Q: A phenylalanine sits on a strand of this bacterial DUF366 domain-containing protein, where a nanobody is modelled to bind.

The target: MRTLVSLEPRLDYVGIQLRPHFIRERFGLKGDAAVVFRGACRVEGTALVDLEDREAGAFIASNDMLHLMLERFEPDLPRMVMLQRLLADLVASRVRASVPEKAAVVRRDGDDVFVGDGKLTVSIATVSPVSGLIHLGVNVDDRDTPVTTAALDPLGIPVASFAQGLVDDLVHELDGIADAVSKVRPAHGGGDAG

The starting nanobody: EVQLVESGGGLVQPGGSLRLSCAASGFTIRNGIMAWFRQAPGKEREGVSGIAVKSGITYYADSVKGRFTISSDNAKNTVYLQMNSLRPEDTAVYYCARAKGNIVRLSSDSDIAYWGKGTLVTVSS

Predicted complex (target, then binder):
């Protein structure tokens, strides 16, 4: 998988970027790719992919967020949902390593990461006719929120090193998965029977 | 002490207008997400409108789009709901709310940290 961290210039995520070939067209990465950029977030109306969010009239907003976009050219929604949760765990693991004193209160619940009661991430997994797609947003700044919230700046986590570390962790996991797939045999060897 | 105090409710004829205010104390609204919810008699509380105050990003339930306008005044630490073209089905107790974080779901109480006491709006001929 090809990767890029491109935090400047800022790029706002408005949901329309969750489409096939966005990473190739905007960032020049061909094939399976992940990119991280930084900007505001505003997702509403027809740009909402989650059916429960659409039905509820949900409104996703952030003033400052890391956006990880991932495209894999195999449209397999269950696999993308599993990968989304793996990616959420990679976020959680990196936060625990970066802020050991808060490690006990960092948790993943489904596709969301929390620090205490604060929600650190938003994400969605979907498919196009040609690919699987993920957007994962990580809060950078949530000052003056009423609940202990999770964002990289208040946690003292350097944003650029977090972004690079996250894509490095993702590539390591995907390489390990590809290796594991290439070295196993069928459990029962039934091919000889038939 | 965190408080949200709504005002501006009352009795109004169909087609009329009201402006609700929500004065916040004990926290600054500037970086937060503020919302209005409503509860009609015998119904579940539902989201009406929200605002991400720093960015000015607003959202509205479909039932109120084009009729209601949410706004804020950081100097007064106050959120407003301008309600125009009121209908009998808008009759409810209106609650000001402060979201826990960066996401507001109009149908979900689980995203709300603080609630006001509510102000009654009655739309009747």

How should I read the answers?

A: Every structure and every effect on binding is computed, not measured. Numbering runs sequentially along each chain, so that phenylalanine is target F59. Each mutant is compared with the parent, the best nanobody so far.

Q: V104 in CDR3 makes a backbone hydrogen bond with target F59. What does V104F do?

A: It is expected to hurt. The mutant has no reliable placement, perhaps because a ring is too bulky beside the paired backbones.

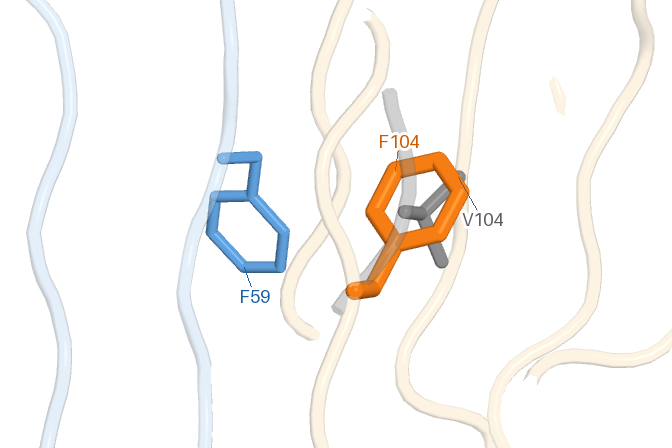
V104F by target F59, with the old side chain gray, the new one orange and target residues blue. Here and below, any dashes link polar atoms that lie close in one sampled model; the description keeps to bonds found in a majority of the models.

Q: A52 in CDR2 only grazes target A61. What about A52L?

A: This is a far better predicted binder and becomes the parent. Leucine reaches target A61, S62 and N63, probably filling space that alanine leaves empty. The pose also shifts, bringing binder I103 against target A58 and I60 and away from V122.

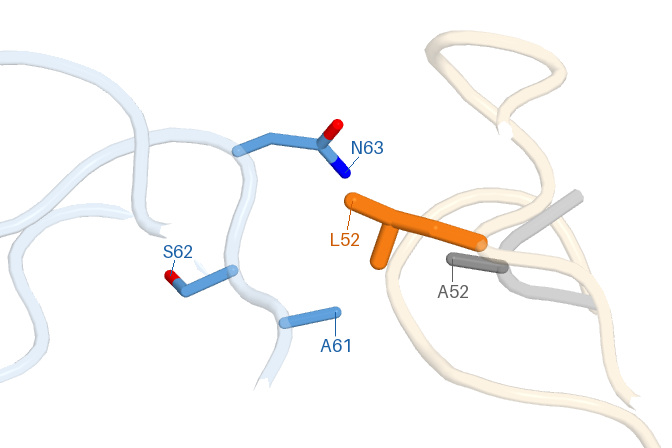
A52L with target A61, S62 and N63.

Q: I57 in CDR2 rests against target R42. And I57V?

A: Predicted binding is essentially unchanged, so the parent stays. Valine still meets R42, suggesting the extra carbon adds little.

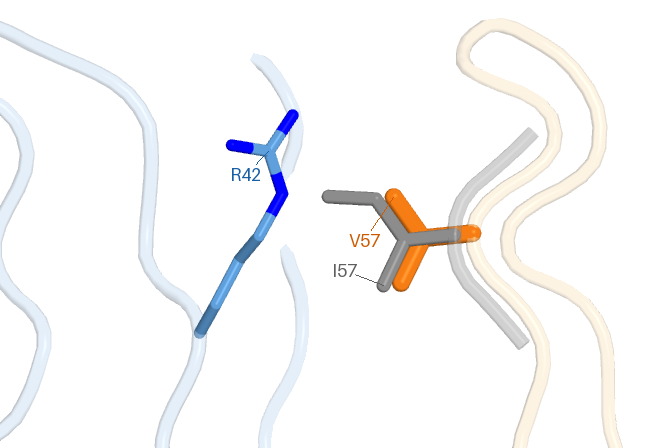
I57V with target R42.

Q: In this parent, V104 both hydrogen-bonds to target F59 and leans on it. How does V104A fare?

A: It is a far poorer predicted binder, with no dependable pose. Valine's compact, branched side chain probably suits strand pairing here better than either alanine or phenylalanine.

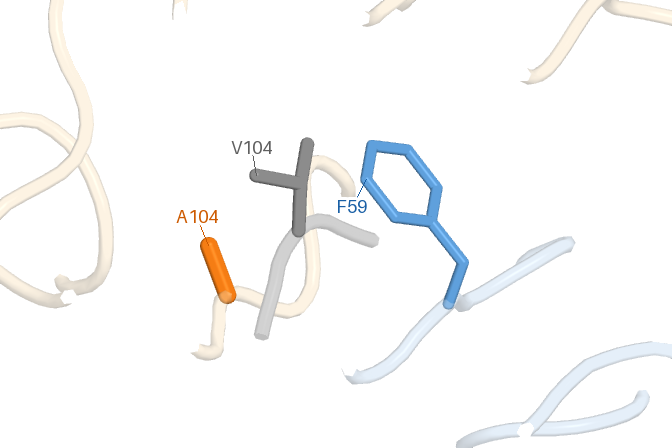
V104A, laid onto the parent's pose, with target F59.

Q: S107 in CDR3 touches target A56 and shares a backbone hydrogen bond with it. What comes of S107K?

A: It is expected to help and is carried forward. Lysine keeps those contacts and adds a hydrogen bond to the backbone of target E55, while binder L106 pairs with target G57. The longer side chain may secure the loop against this helix end.

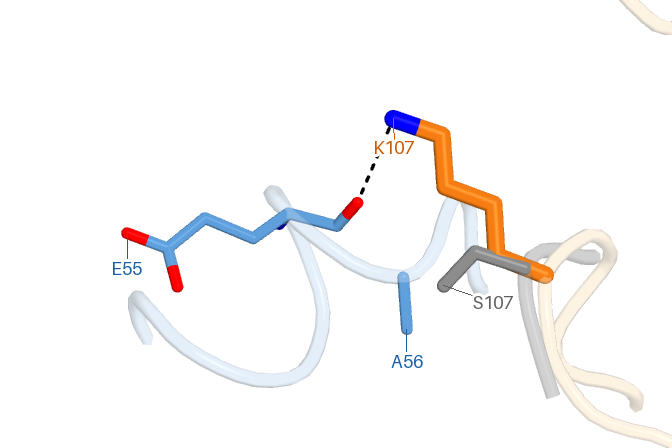
S107K with target E55 and A56.

Q: N31 in CDR1 touches target R143 and hydrogen-bonds to its backbone. What about N31R?

A: The mutant is a poorer predicted binder, despite salt bridges to target D141 and D142. Binder F27 and Y114 lose target P146, so accommodating arginine may cost more than the charge pairs return.

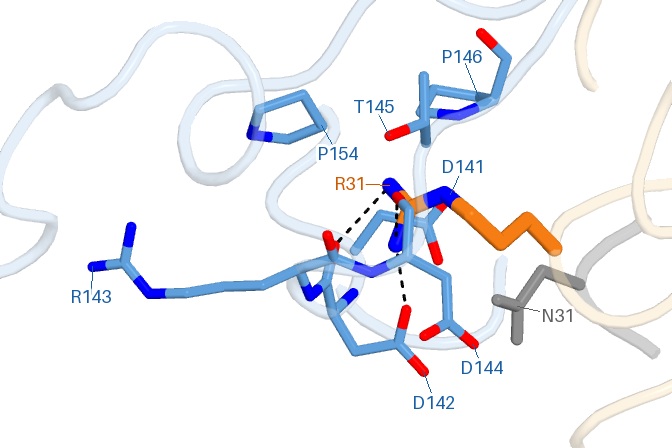
N31R with the target loop from D141 to P146.

Q: I33 in CDR1 lies against target F59. What does I33F do?

A: It is expected to hurt badly. The ring meets target A61 instead of F59, and binder Y59 loses target E44. The larger group probably disturbs the fit around it.

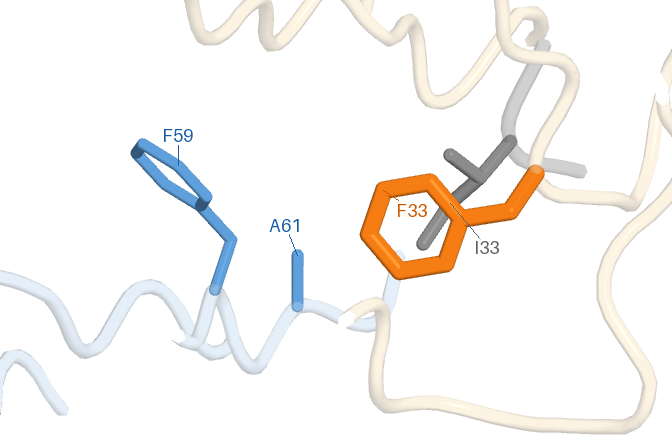
I33F with target F59 and A61.

Q: The binder's Y59, in CDR2, contacts target E44 and F59. And Y59G?

A: That is a much poorer predicted binder, with no trustworthy placement. Glycine removes the ring that covers those residues and may also loosen the binder's own strand.

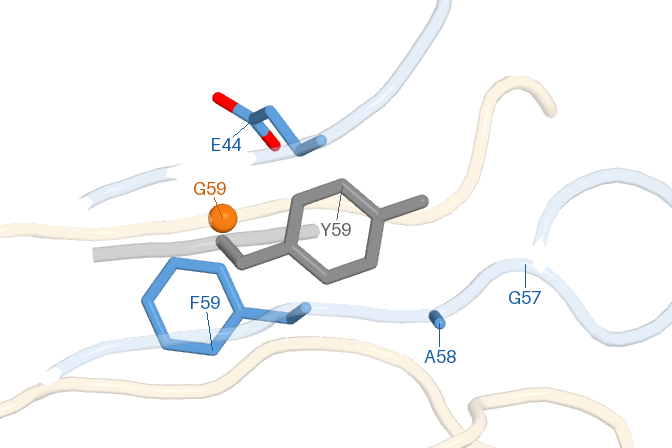
Y59G with target E44, G57, A58 and F59.

Q: K107 bonds to the backbones of target E55 and A56 and touches A56. How does K107G fare?

A: It is expected to hurt considerably. Only the backbone bond to A56 survives there, which suggests the side chain contributes, though glycine's flexibility could also matter.

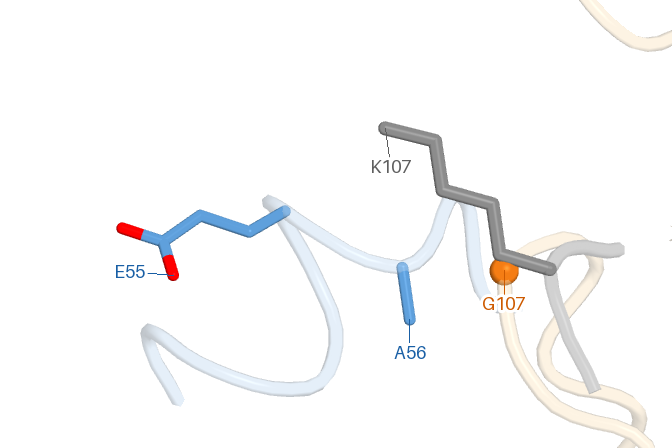
K107G with target E55 and A56.

Q: Back at I33, against target F59, what about I33L?

A: It is a poorer predicted binder. Leucine loses F59 and just brushes target A61. Since the two are isomers, shape seems to count beyond size.

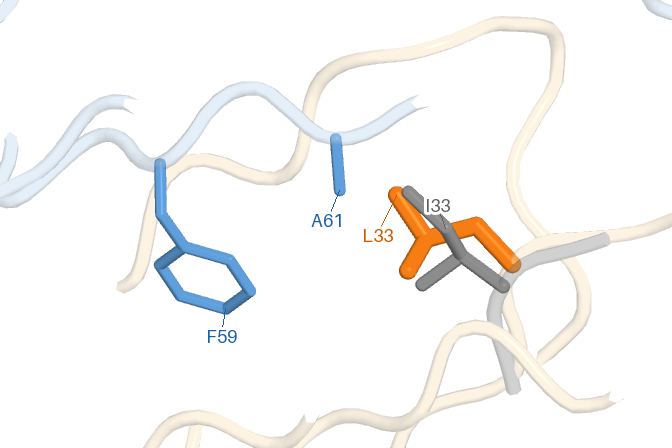
I33L with target F59 and A61.

Q: And I33E, at the same contact with F59?

A: It is expected to hurt greatly, and the pose becomes uncertain. A carboxylate probably pays heavily for being buried beside a nonpolar ring.

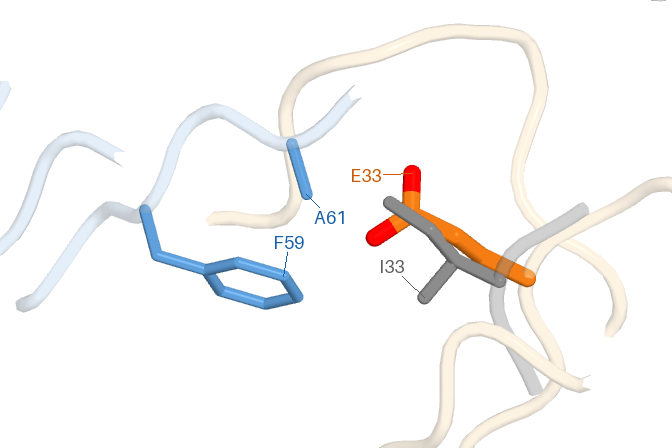
I33E with target F59 and A61.

Q: N102 in CDR3 hydrogen-bonds to target N139 and to the backbone of A61. What does N102P do?

A: It gives a far better predicted binder, the new parent. Proline gives up the side-chain bonds but keeps the backbone pairing with A61 and nestles against target M65 and V122. Binder K100 now pairs with target K119, and I103 reaches K119 and V122, though a few contacts elsewhere go. The ring probably suits this nonpolar patch and stiffens the loop.

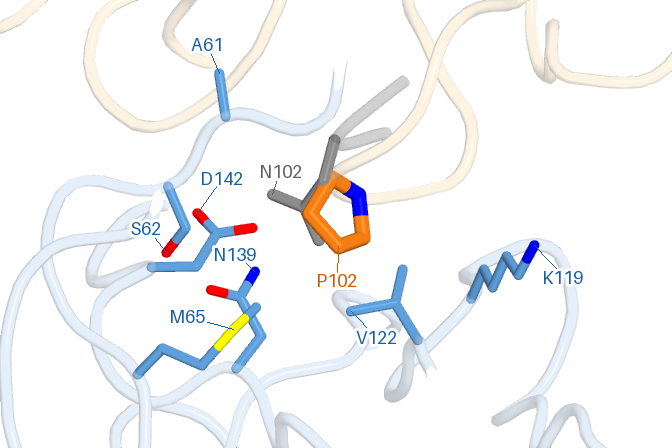
N102P with target A61, M65, V122, N139 and their neighbours.

Q: K107 still holds target E55 and A56. What about K107P?

A: This is a much poorer predicted binder that finds no convincing pose. Proline has no backbone NH and cannot reach as lysine does, so it may break the links to both residues.

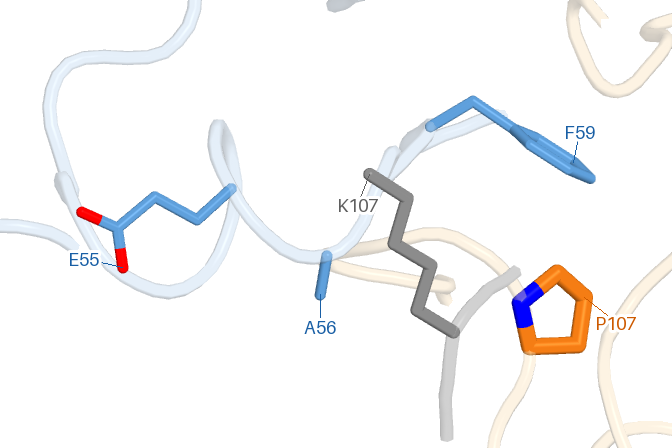
K107P, laid onto the parent's pose, with target E55, A56 and F59.

Q: I33 now touches both target F59 and A61. How does I33T fare?

A: It is expected to hurt a lot. Threonine keeps F59 but loses A61, and binder R105 loses its salt bridge to target D53. A shorter, polar side chain likely suits this nonpolar surface badly.

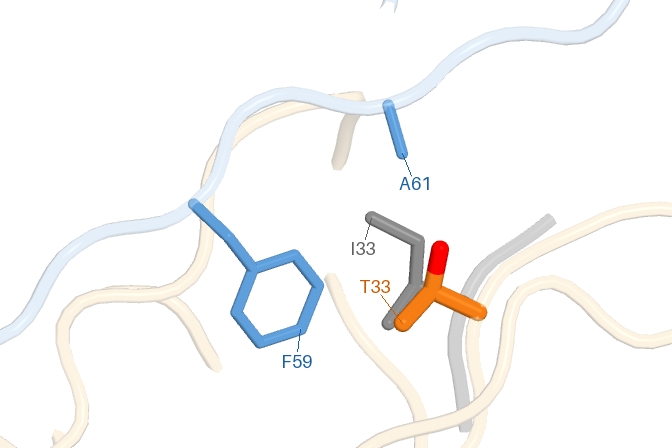
I33T with target F59 and A61.

Q: N31 now sits against target D142. And N31H?

A: It is about as good a predicted binder, and the parent stands. Histidine touches target D142 and R143, with no evident benefit from the added contact.

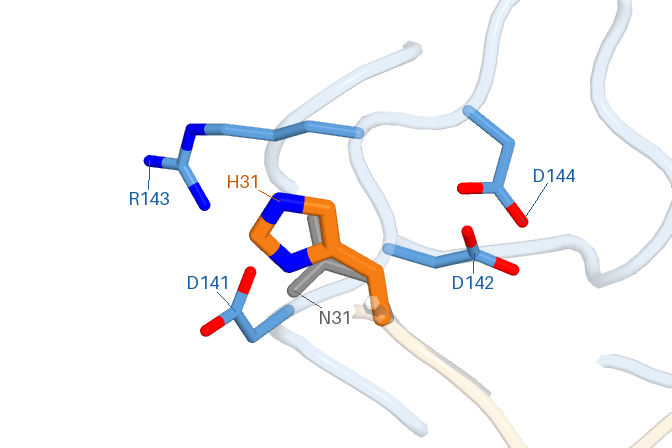
N31H with target D141, D142, R143 and D144.

Q: What does I33V do, where isoleucine spans target F59 and A61?

A: It is expected to hurt, though less than threonine. Valine retains F59 but misses A61. Isoleucine's length, branching and nonpolar character all seem to matter.

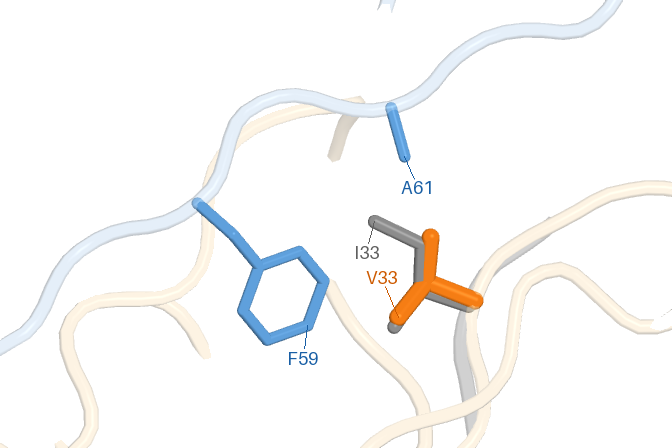
I33V with target F59 and A61.

Q: R105 in CDR3 forms a salt bridge with target D53 and touches A56 and A58, with the like charge of target K119 nearby. What about R105Y?

A: The mutant is a poorer predicted binder. Tyrosine hydrogen-bonds to D53 and keeps both alanines, but binder I103 loses target V122 and Y59 loses target A61. The salt bridge probably outweighs any repulsion from K119.

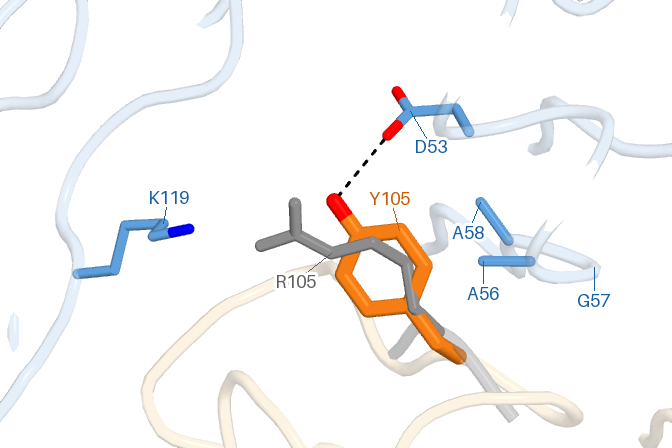
R105Y with target D53, A56, G57, A58 and K119.

Q: Which design comes out best overall?

A: A52L+S107K+N102P, a far better predicted binder than the start, with a confidently modelled interface.

Its sequence: EVQLVESGGGLVQPGGSLRLSCAASGFTIRNGIMAWFRQAPGKEREGVSGILVKSGITYYADSVKGRFTISSDNAKNTVYLQMNSLRPEDTAVYYCARAKGPIVRLKSDSDIAYWGKGTLVTVSS

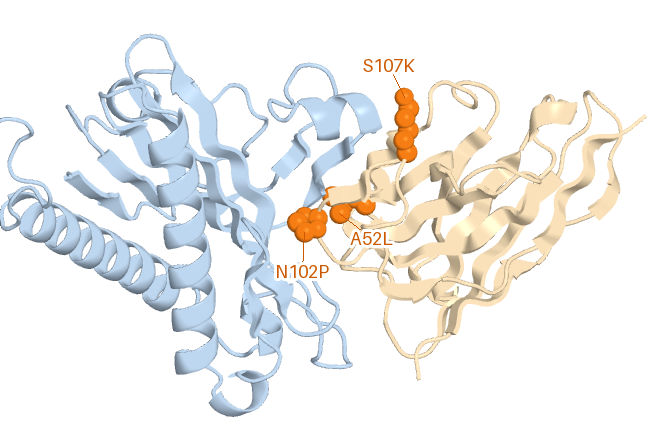
The final complex, with the target pale blue, the binder pale orange and the changed side chains as orange spheres.

Q: What does this target want from a binder?

A: The predictions favor a CDR3 that pairs its backbone with target A56, F59 and A61, and closely fitted side chains around that strand. On the binder, I33, Y59 and V104 surround target F59, L52 covers A61 to N63, and P102 meets M65 and V122. At the target's helix, they favor R105 for D53 and K107 for the E55 backbone.

Binder position 57 tolerates valine and position 31 histidine, but arginine at 31 is disfavored despite its salt bridges. The predictions also argue against resizing V104, making I33 larger, smaller, differently branched or polar, stripping the ring from Y59, trading R105 for tyrosine, and placing glycine or proline at 107.